Side-chain edits in a minibinder designed against an Rrf2 family transcriptional regulator

A surface that mixes nonpolar side chains, amides, charges and exposed backbone poses a problem of compensation: a binder that covers it displaces water, and must replace the hydrogen bonds that the water supplied. The site considered here, a largely helical patch on an Rrf2 family transcriptional regulator, was such a surface.

Target sequence: MLSAKTEYACLALVRLAAEHASGQPVQGRRLAAEEGIPEGFLVQILQELKRLGLVVSTRGACGGYRLARDPDELSLGEVLDLVDGPPSGAGCVAKPSPLGEAVAEALIESASAERQRLRGVTLADVAAQATAPGGMYYI

Starting minibinder, 63 residues: QSAEERYYEMANRIMKAIEKIGSKELFERANEAFLAAKDKDFEDEELQEAIRDLLDEVEEILQ

The predicted pose of the binder on its target:
């Protein structure tokens, strides 16, 4: 399960991916309003994404945020690696046991497989999926 | 460590703590505090104190 911070970070990045071809920055307030992200939290998240090299910002009345990398070349798996760190299945177990270790190992294997699948899913893929048949229609 | 860096470090810790607590009221208070800080001078002592007080409150709840 993604944390709320991580979920908002992914949503912001996919929204920027959807706007990337226009070449125009997206204002943070507009991003928050359109994607339903609390603006105060989004401010913190965008600063973190900028520090991680995933977004760049531009100042001025026409300023805002853009992806720092091509959305076809940046996967959700890479985003999660940078924002959340590597997959972990370890829980808060007071005392390890052979059965507890087997459970933890199975959970780590599952989380690792999930992360690997997401490394095959680009931000561009997710943005395009939002406009595909069965998704949101426009015009 | 600059005042800006201290602010963002505390804000990040607040967000982590609030996720664990799950309180809607603390979430709304934090969101308003972060938004109010958006255009302020990070050297502002009232800002630094307000964010530190919120951080102390949420981390105390988790302990």
């Amino acid at each position: 399960m993604l944390s709320a911070k991580t979920e908002y970070a992914c949503l912001a990045l996919v929204r920027l991916a959807a706007e990337h071809a226009s070449g125009q920055p997206v204002q943070g307030r507009r991003l928050a309003a359109e994607e339903g992200i609390p603006e105060g939290f989004l401010v913190q998240i965008l600063q973190e994404l900028k520090r991680l090299g995933l977004v760049v910002s531009t100042r001025g009345a026409c300023g805002g945020y853009r992806l720092a990398r091509d959305p076809d070349e940046l996967s959700l798996g890479e985003v999660l690696d940078l924002v959340d760190g590597p997959p972990s299945g370890a829980g808060c177990v007071a005392k390890p046991s052979p059965l507890g270790e087997a459970v933890a190992e199975a959970l780590i294997e599952s989380a690792s497989a999930e992360r690997q699948r997401l490394r095959g899913v680009t931000l561009a893929d997710v943005a395009a999926q939002a406009t595909a048949p069965g998704g949101m229609y426009y015009i | 460590q600059s005042a800006e860096e201290r602010y963002y470090e505390m804000a990040n810790r607040i967000m982590k703590a609030i996720e664990k607590i799950g309180s809607k009221e603390l979430f709304e208070r934090a969101n308003e505090a972060f938004l109010a800080a958006k255009d302020k001078d990070f050297e502002d002592e009232e800002l630094q104190e307000a964010i530190r007080d919120l951080l102390d409150e949420v981390e105390e709840i988790l302990q």

All structures, and all judgments of whether an edit strengthened, weakened or preserved binding, were computed rather than measured. In each round a script edited the baseline, meaning the best design so far, and edits were carried forward only if the variant improved on it.

In the starting model, helix 1 of the binder laid Y7, Y8, A11 and M15 against target Q44, while binder E19 reached target S3 and A4. Binder M15 also joined F27, A30, N31 and F34 of helix 2 around target F41. Binder L35 and the loop residue K38 met target E39.

In round 1, N12→W in helix 1 and F34→S in helix 2 were judged likely to be detrimental to binding relative to the baseline. Binder N12 had only grazed target K5, whereas F34 had covered target G40, F41 and Q44. The variant could not be placed reliably on the target, so its contacts were unknown. Loss of the phenyl ring was a plausible cause, although the bulky tryptophan may have contributed.

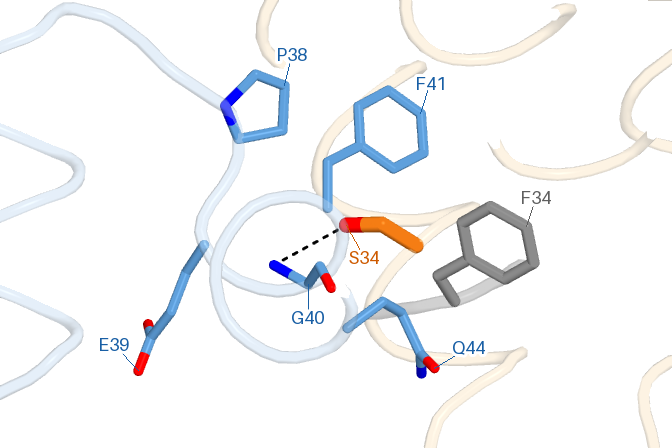
Binder F34→S near target P38, E39, G40, F41 and Q44, with the old side chain in gray, the new one in orange and target residues in blue. These views use one predicted model apiece and draw its polar contacts as dashes; the discussion ignores those that don't recur across predictions.

Given F27→R and L35→M, both in helix 2, the model expected diminished binding in round 2. Binder F27 had rested on target P38 and F41, and L35 on target E39. No dependable complex emerged. A charged guanidinium group would probably be a poor neighbour for proline and phenylalanine rings, but its effect was not separated from that of the methionine.

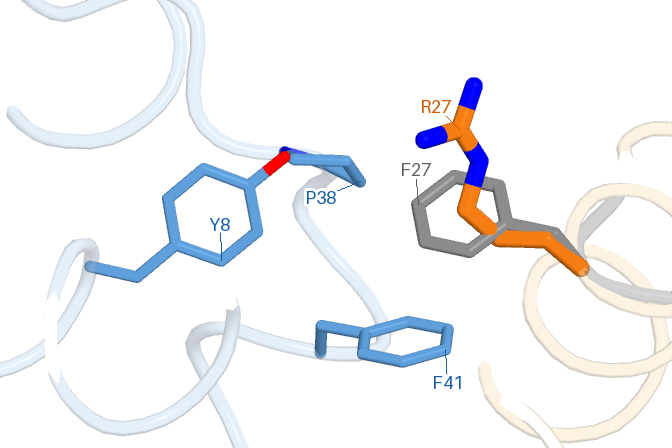
Binder F27→R, overlaid on the earlier design's pose, with target Y8, P38 and F41.

With F34→V alone, in round 3, predicted binding went down. The variant's position on the target was uncertain, but the loss could be assigned to this one residue. Valine is nonpolar, yet short and branched close to the backbone, and probably could not span target G40, F41 and Q44 as the flat ring had.

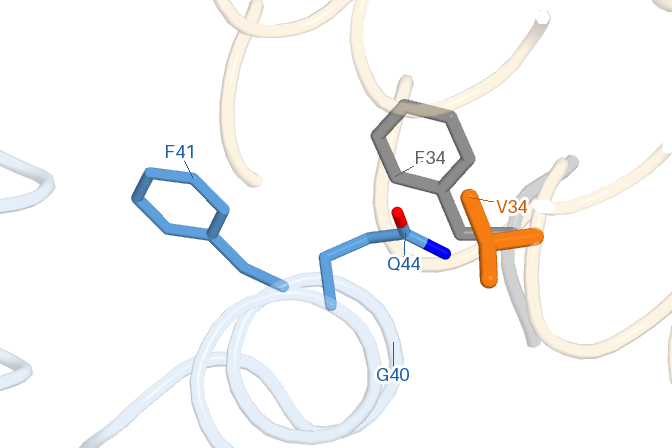
Binder F34→V with target G40, F41 and Q44.

When the binder acquired E19→D in round 4, the complex was predicted to be more stable. In helix 1, E19 had touched target S3 and hydrogen-bonded to the backbone of target A4. Aspartate preserved both interactions and also packed against A4. Being shorter by a methylene, it may have made the same hydrogen bond with a closer fit and less flexibility to give up. D19 entered the baseline.

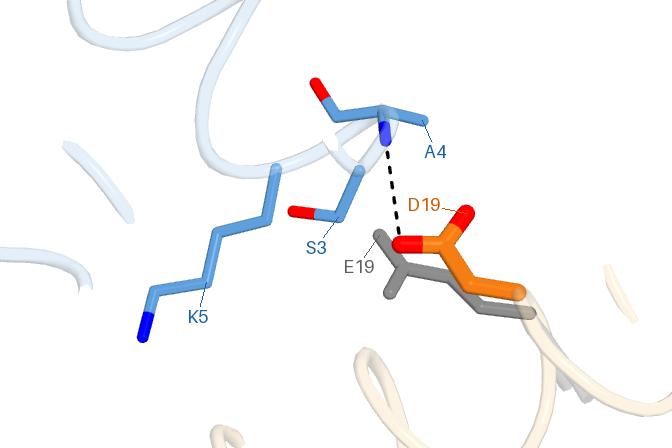
Binder E19→D with target S3, A4 and K5.

Round 5 tested M15→F, which was predicted to be strongly detrimental to binding. In the baseline, this helix 1 methionine lay among target K5, F41 and Q44; with phenylalanine, no trustworthy arrangement was found. Both residues are hydrophobic, so the difficulty was presumably shape, with a rigid ring unable to follow the path of a slender, flexible chain.

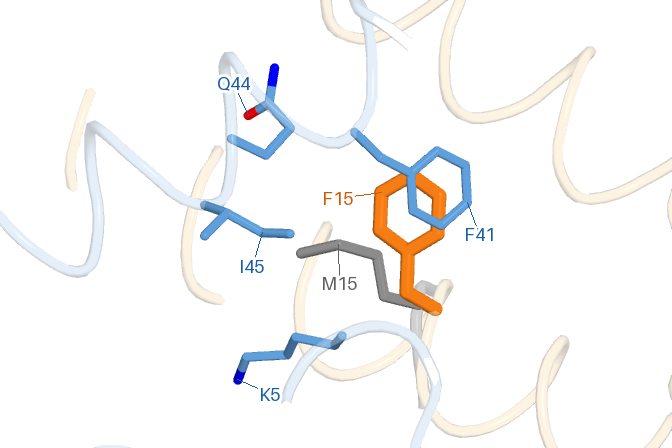
Binder M15→F, overlaid on the earlier design's pose, with target K5, F41, Q44 and I45.

Given M15→F together with F27→M in round 6, the model expected greatly diminished binding. The edits exchanged the ring and the thioether at two binder positions that had both touched target F41, and the resulting complex was poorly defined. Removing the ring at position 27 evidently did not compensate for adding one at position 15.

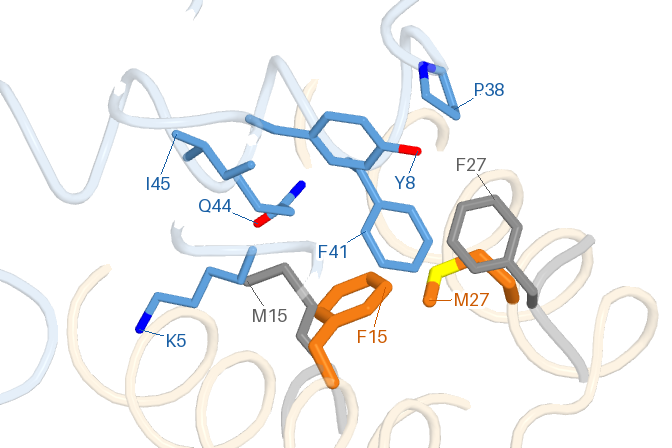
Binder M15→F and F27→M, overlaid on the earlier design's pose, with target K5, Y8, P38, F41, Q44 and I45.

In round 7, the edit was E5→D in helix 1, and computed binding fell. Neither side chain made a persistent contact with the target, so the interface offered no explanation. Aspartate is generally less favorable in a helix than glutamate, which may have mattered.

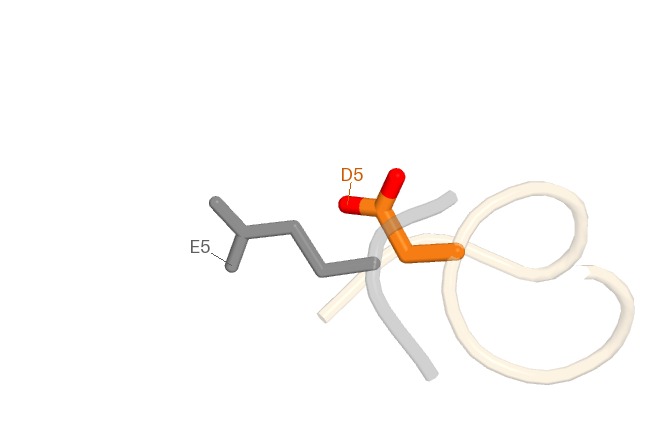
Binder E5→D, with no target residue near enough to be drawn.

With Y8→R and L35→Y, in round 8, the complex was modelled as about as stable as before, and the baseline was retained. Binder Y8 had lain against target Q44 and Q47, whereas arginine leaned on target R51, bringing like charges together. At binder position 35, tyrosine kept leucine's contact with target E39 but not with G40, and the salt bridge from binder K38 to target E39 disappeared. The contacts did not explain why these apparent losses cost so little.

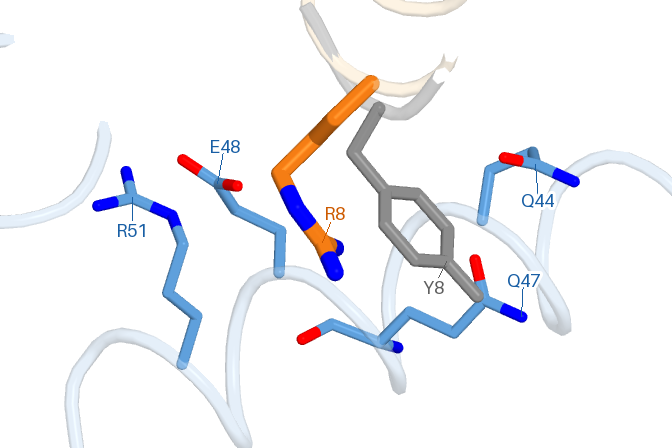
Binder Y8→R with target Q44, Q47, E48 and R51.

N31→S, in round 9, was judged likely to harm binding. From helix 2, N31 had packed against target P38 and F41 and hydrogen-bonded to the backbone of target G40 and F41. The serine variant had no reliable placement. Its hydroxyl can form hydrogen bonds, but probably lacked the reach and geometry of the amide.

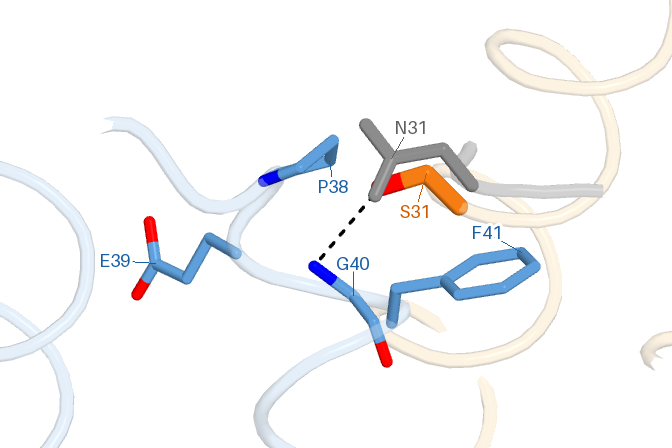
Binder N31→S with target P38, E39, G40 and F41.

For M15→R with F34→K, in round 10, the model expected much weaker binding. Both original side chains had touched target F41 and Q44, and where their replacements lay could not be established. The edits put positive charges at two nonpolar positions, one of them beside target K5, so the cost of burying charge and repulsion from that lysine were both plausible causes.

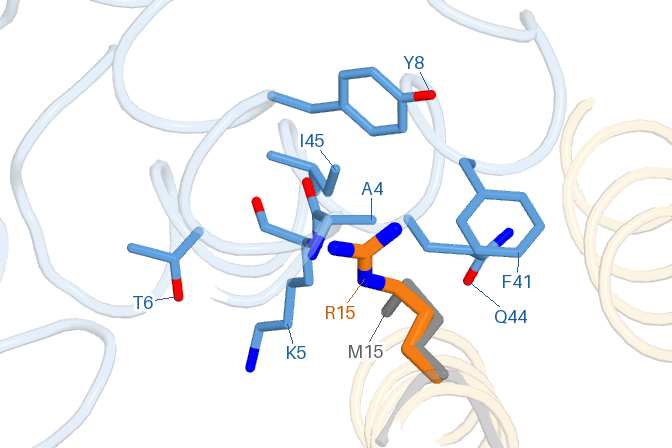
Binder M15→R, overlaid on the earlier design's pose, with target A4, K5, T6, Y8, F41, Q44 and I45.

Round 11 combined L26→F and F27→M in helix 2, and predicted binding went up. Binder position 26 had no lasting target contact before or after. M27 remained on target F41 but gave up P38, while binder I18 newly reached target F41 and binder D19 lost its packing with target S3. The edits may have let the helices settle differently around the target ring, though neither could be credited alone. Both were carried forward.

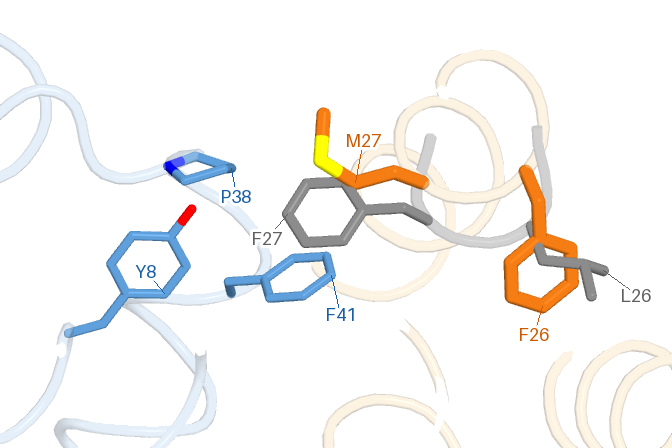
Binder F27→M and L26→F with target Y8, P38 and F41.

When the binder took on A30→S and F34→I in round 12, the complex was predicted to be far less stable. Both original residues had contacted target F41, and the variant could not be positioned with confidence. Isoleucine probably shared valine's shortcomings as a substitute for the ring, and serine may have added to the cost by bringing a hydroxyl into a nonpolar contact.

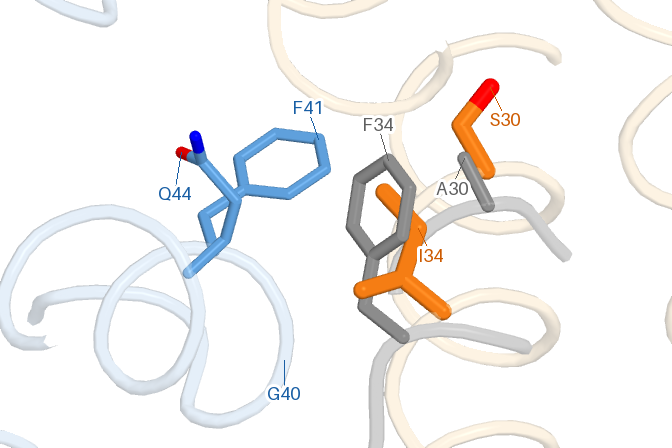
Binder F34→I and A30→S with target G40, F41 and Q44.

In round 13, F34→A was computed to be detrimental to binding relative to the baseline. Alanine still touched target G40 and Q44 but no longer reached F41, and binder Y7 lost both its hydrogen bond and its packing with target Q44. This suggested that the ring covered F41 and also helped to hold neighbouring parts of the interface in place.

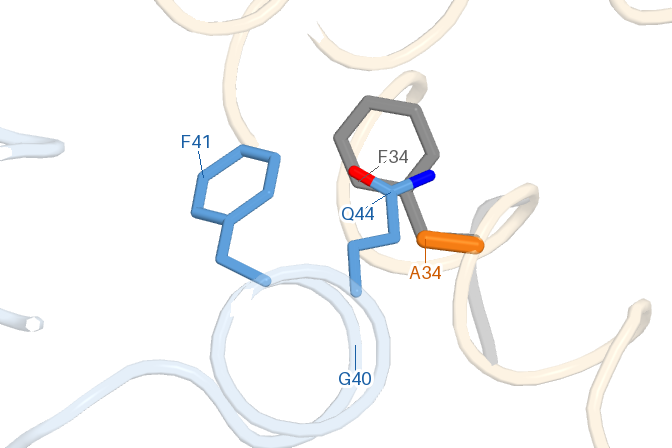
Binder F34→A with target G40, F41 and Q44.

Given N31→Q and L35→F in round 14, the model expected sharply diminished binding. Binder N31 had bonded to the target backbone at G40 and F41, and L35 had rested on target E39 and G40. The new contacts could not be determined. Glutamine's extra methylene may have pushed the amide out of register with that backbone, although crowding by phenylalanine could not be excluded.

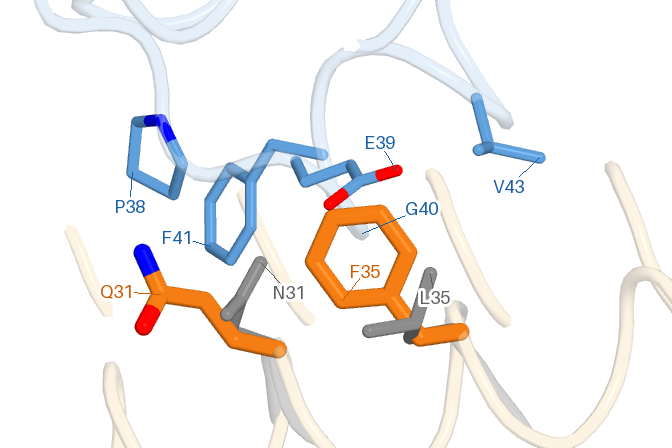
Binder N31→Q and L35→F, overlaid on the earlier design's pose, with target P38, E39, G40, F41 and V43.

With I18→L and F34→S, in round 15, predicted binding dropped steeply. Binder I18 and F34 had approached target F41 from different helices, and changing both left no well-defined complex. The result agreed with the other replacements of F34, but leucine's share in it was unknown.

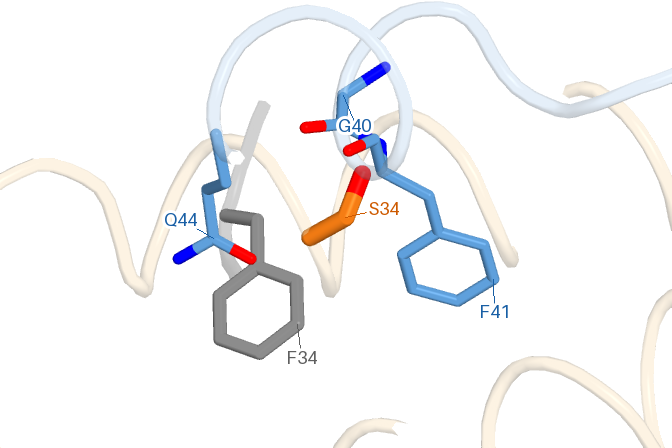
Binder F34→S with target G40, F41 and Q44.

Once the binder acquired the loop edit F42→Y in round 16, the modelled complex was more stable. Phenylalanine had made no sustained contact with the target, whereas tyrosine just brushed target Q47; meanwhile, binder Y7 lost its hydrogen bond to target Q44. The added hydroxyl may have offered the Q47 amide a polar partner, though so light a contact hardly explained the gain. Y42 joined the baseline.

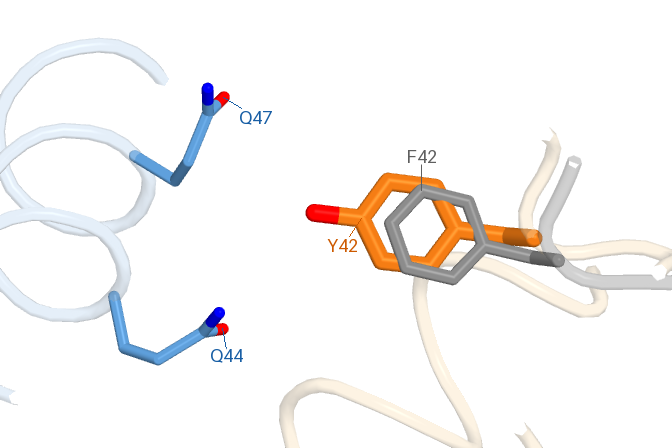
Binder F42→Y with target Q44 and Q47.

In round 17, E5→D and N12→Q in helix 1 were judged likely to benefit binding. By this stage binder E5 formed a salt bridge with target R51, which D5 maintained. Q12 kept the hydrogen bond that N12 now made to target K5 and extended to target E48. Binder D19 regained target S3, while binder M15 and A30 lost contact with target Q44 and F41, respectively. Since E5→D alone had been unfavorable, glutamine's longer reach was the more plausible source of the gain, but that earlier test had used a different baseline. Both edits were kept.

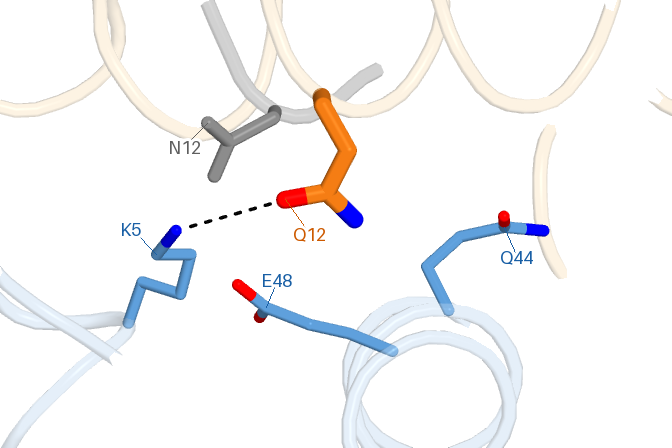
Binder N12→Q with target K5, Q44 and E48.

Given M27→I and K38→Q in round 18, the model expected weaker binding. Isoleucine still touched target F41, and binder M15 recovered its contact with target Q44. In the loop, Q38 stayed against target V43 and removed the like-charge pairing with target R29, but forfeited the salt bridge to target E39. That attraction may have outweighed the repulsion, or the branched isoleucine may have fitted less well than methionine.

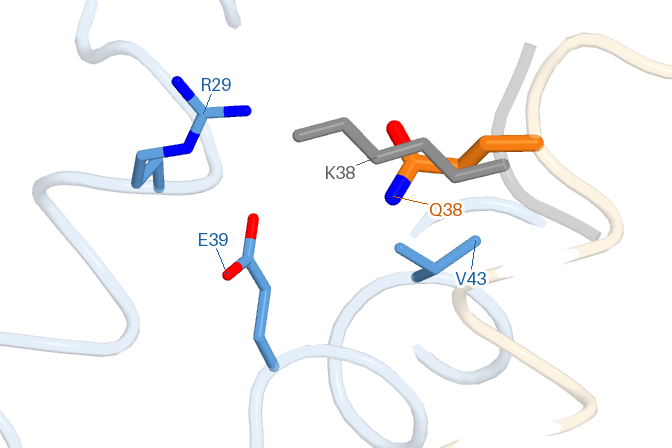
Binder K38→Q with target R29, E39 and V43.

With Q12→N and N31→D, in round 19, computed binding went down markedly. Binder N12 only skimmed target K5 and E48, losing the hydrogen bond to K5. D31 retained asparagine's packing and backbone hydrogen bonds, and binder Y7 and A30 regained contacts with target Q44 and F41, respectively, so the contacts did not account for the size of the loss. The cost of stripping water from a carboxylate near target E39 was a possible contributor, alongside the shortening at position 12.

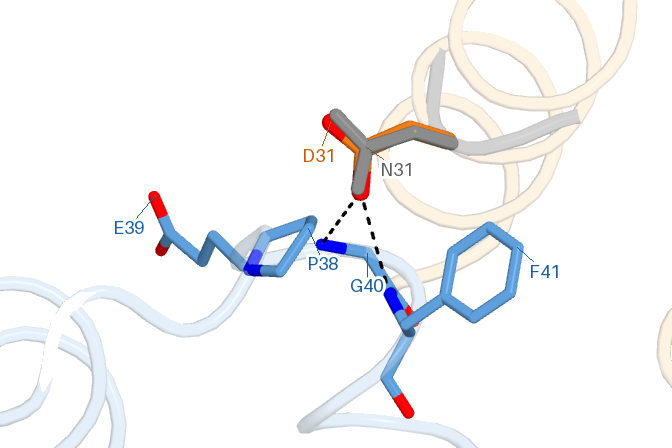
Binder N31→D with target P38, E39, G40 and F41.

The best design overall was that of round 17, which carried E5→D, N12→Q, E19→D, L26→F, F27→M and F42→Y. It was predicted to bind far better than the start, and its confidently modelled interface included a hydrogen bond from binder Y42 to target Q47.

Final sequence: QSAEDRYYEMAQRIMKAIDKIGSKEFMERANEAFLAAKDKDYEDEELQEAIRDLLDEVEEILQ

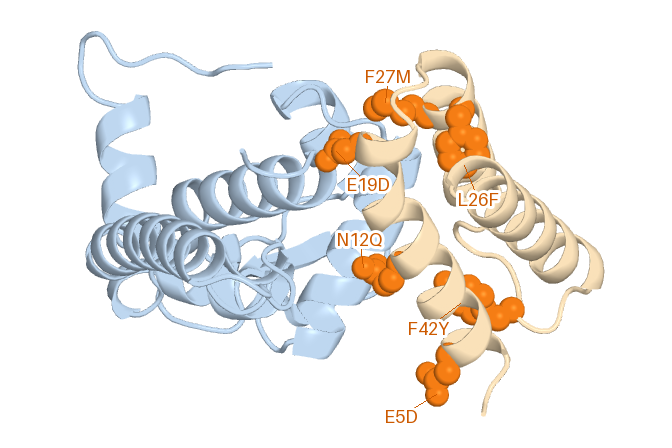
The whole final complex, with the target in pale blue, the binder in pale orange and side chains that differ from the start as orange spheres.

Taken together, the predictions favored a binder that enclosed target F41 in closely fitted nonpolar side chains: phenylalanine at position 34, flexible methionine at 15, isoleucine at 18, and methionine at 27 accompanied by phenylalanine at 26. They favored short polar residues against the target backbone, with asparagine at 31 for G40 and F41 and aspartate at 19 for A4. At the rim, the preferred design paired binder Q12 with target K5 and E48, binder Y42 with target Q47, binder D5 with target R51 and binder K38 with target E39, although several of these preferences rested on paired edits. Binder positions 8 and 35 tolerated one joint change. The predictions argued against a smaller or non-aromatic residue at 34, a rigid ring at 15 and replacement of the asparagine at 31, and, less directly, against introducing charge around target F41.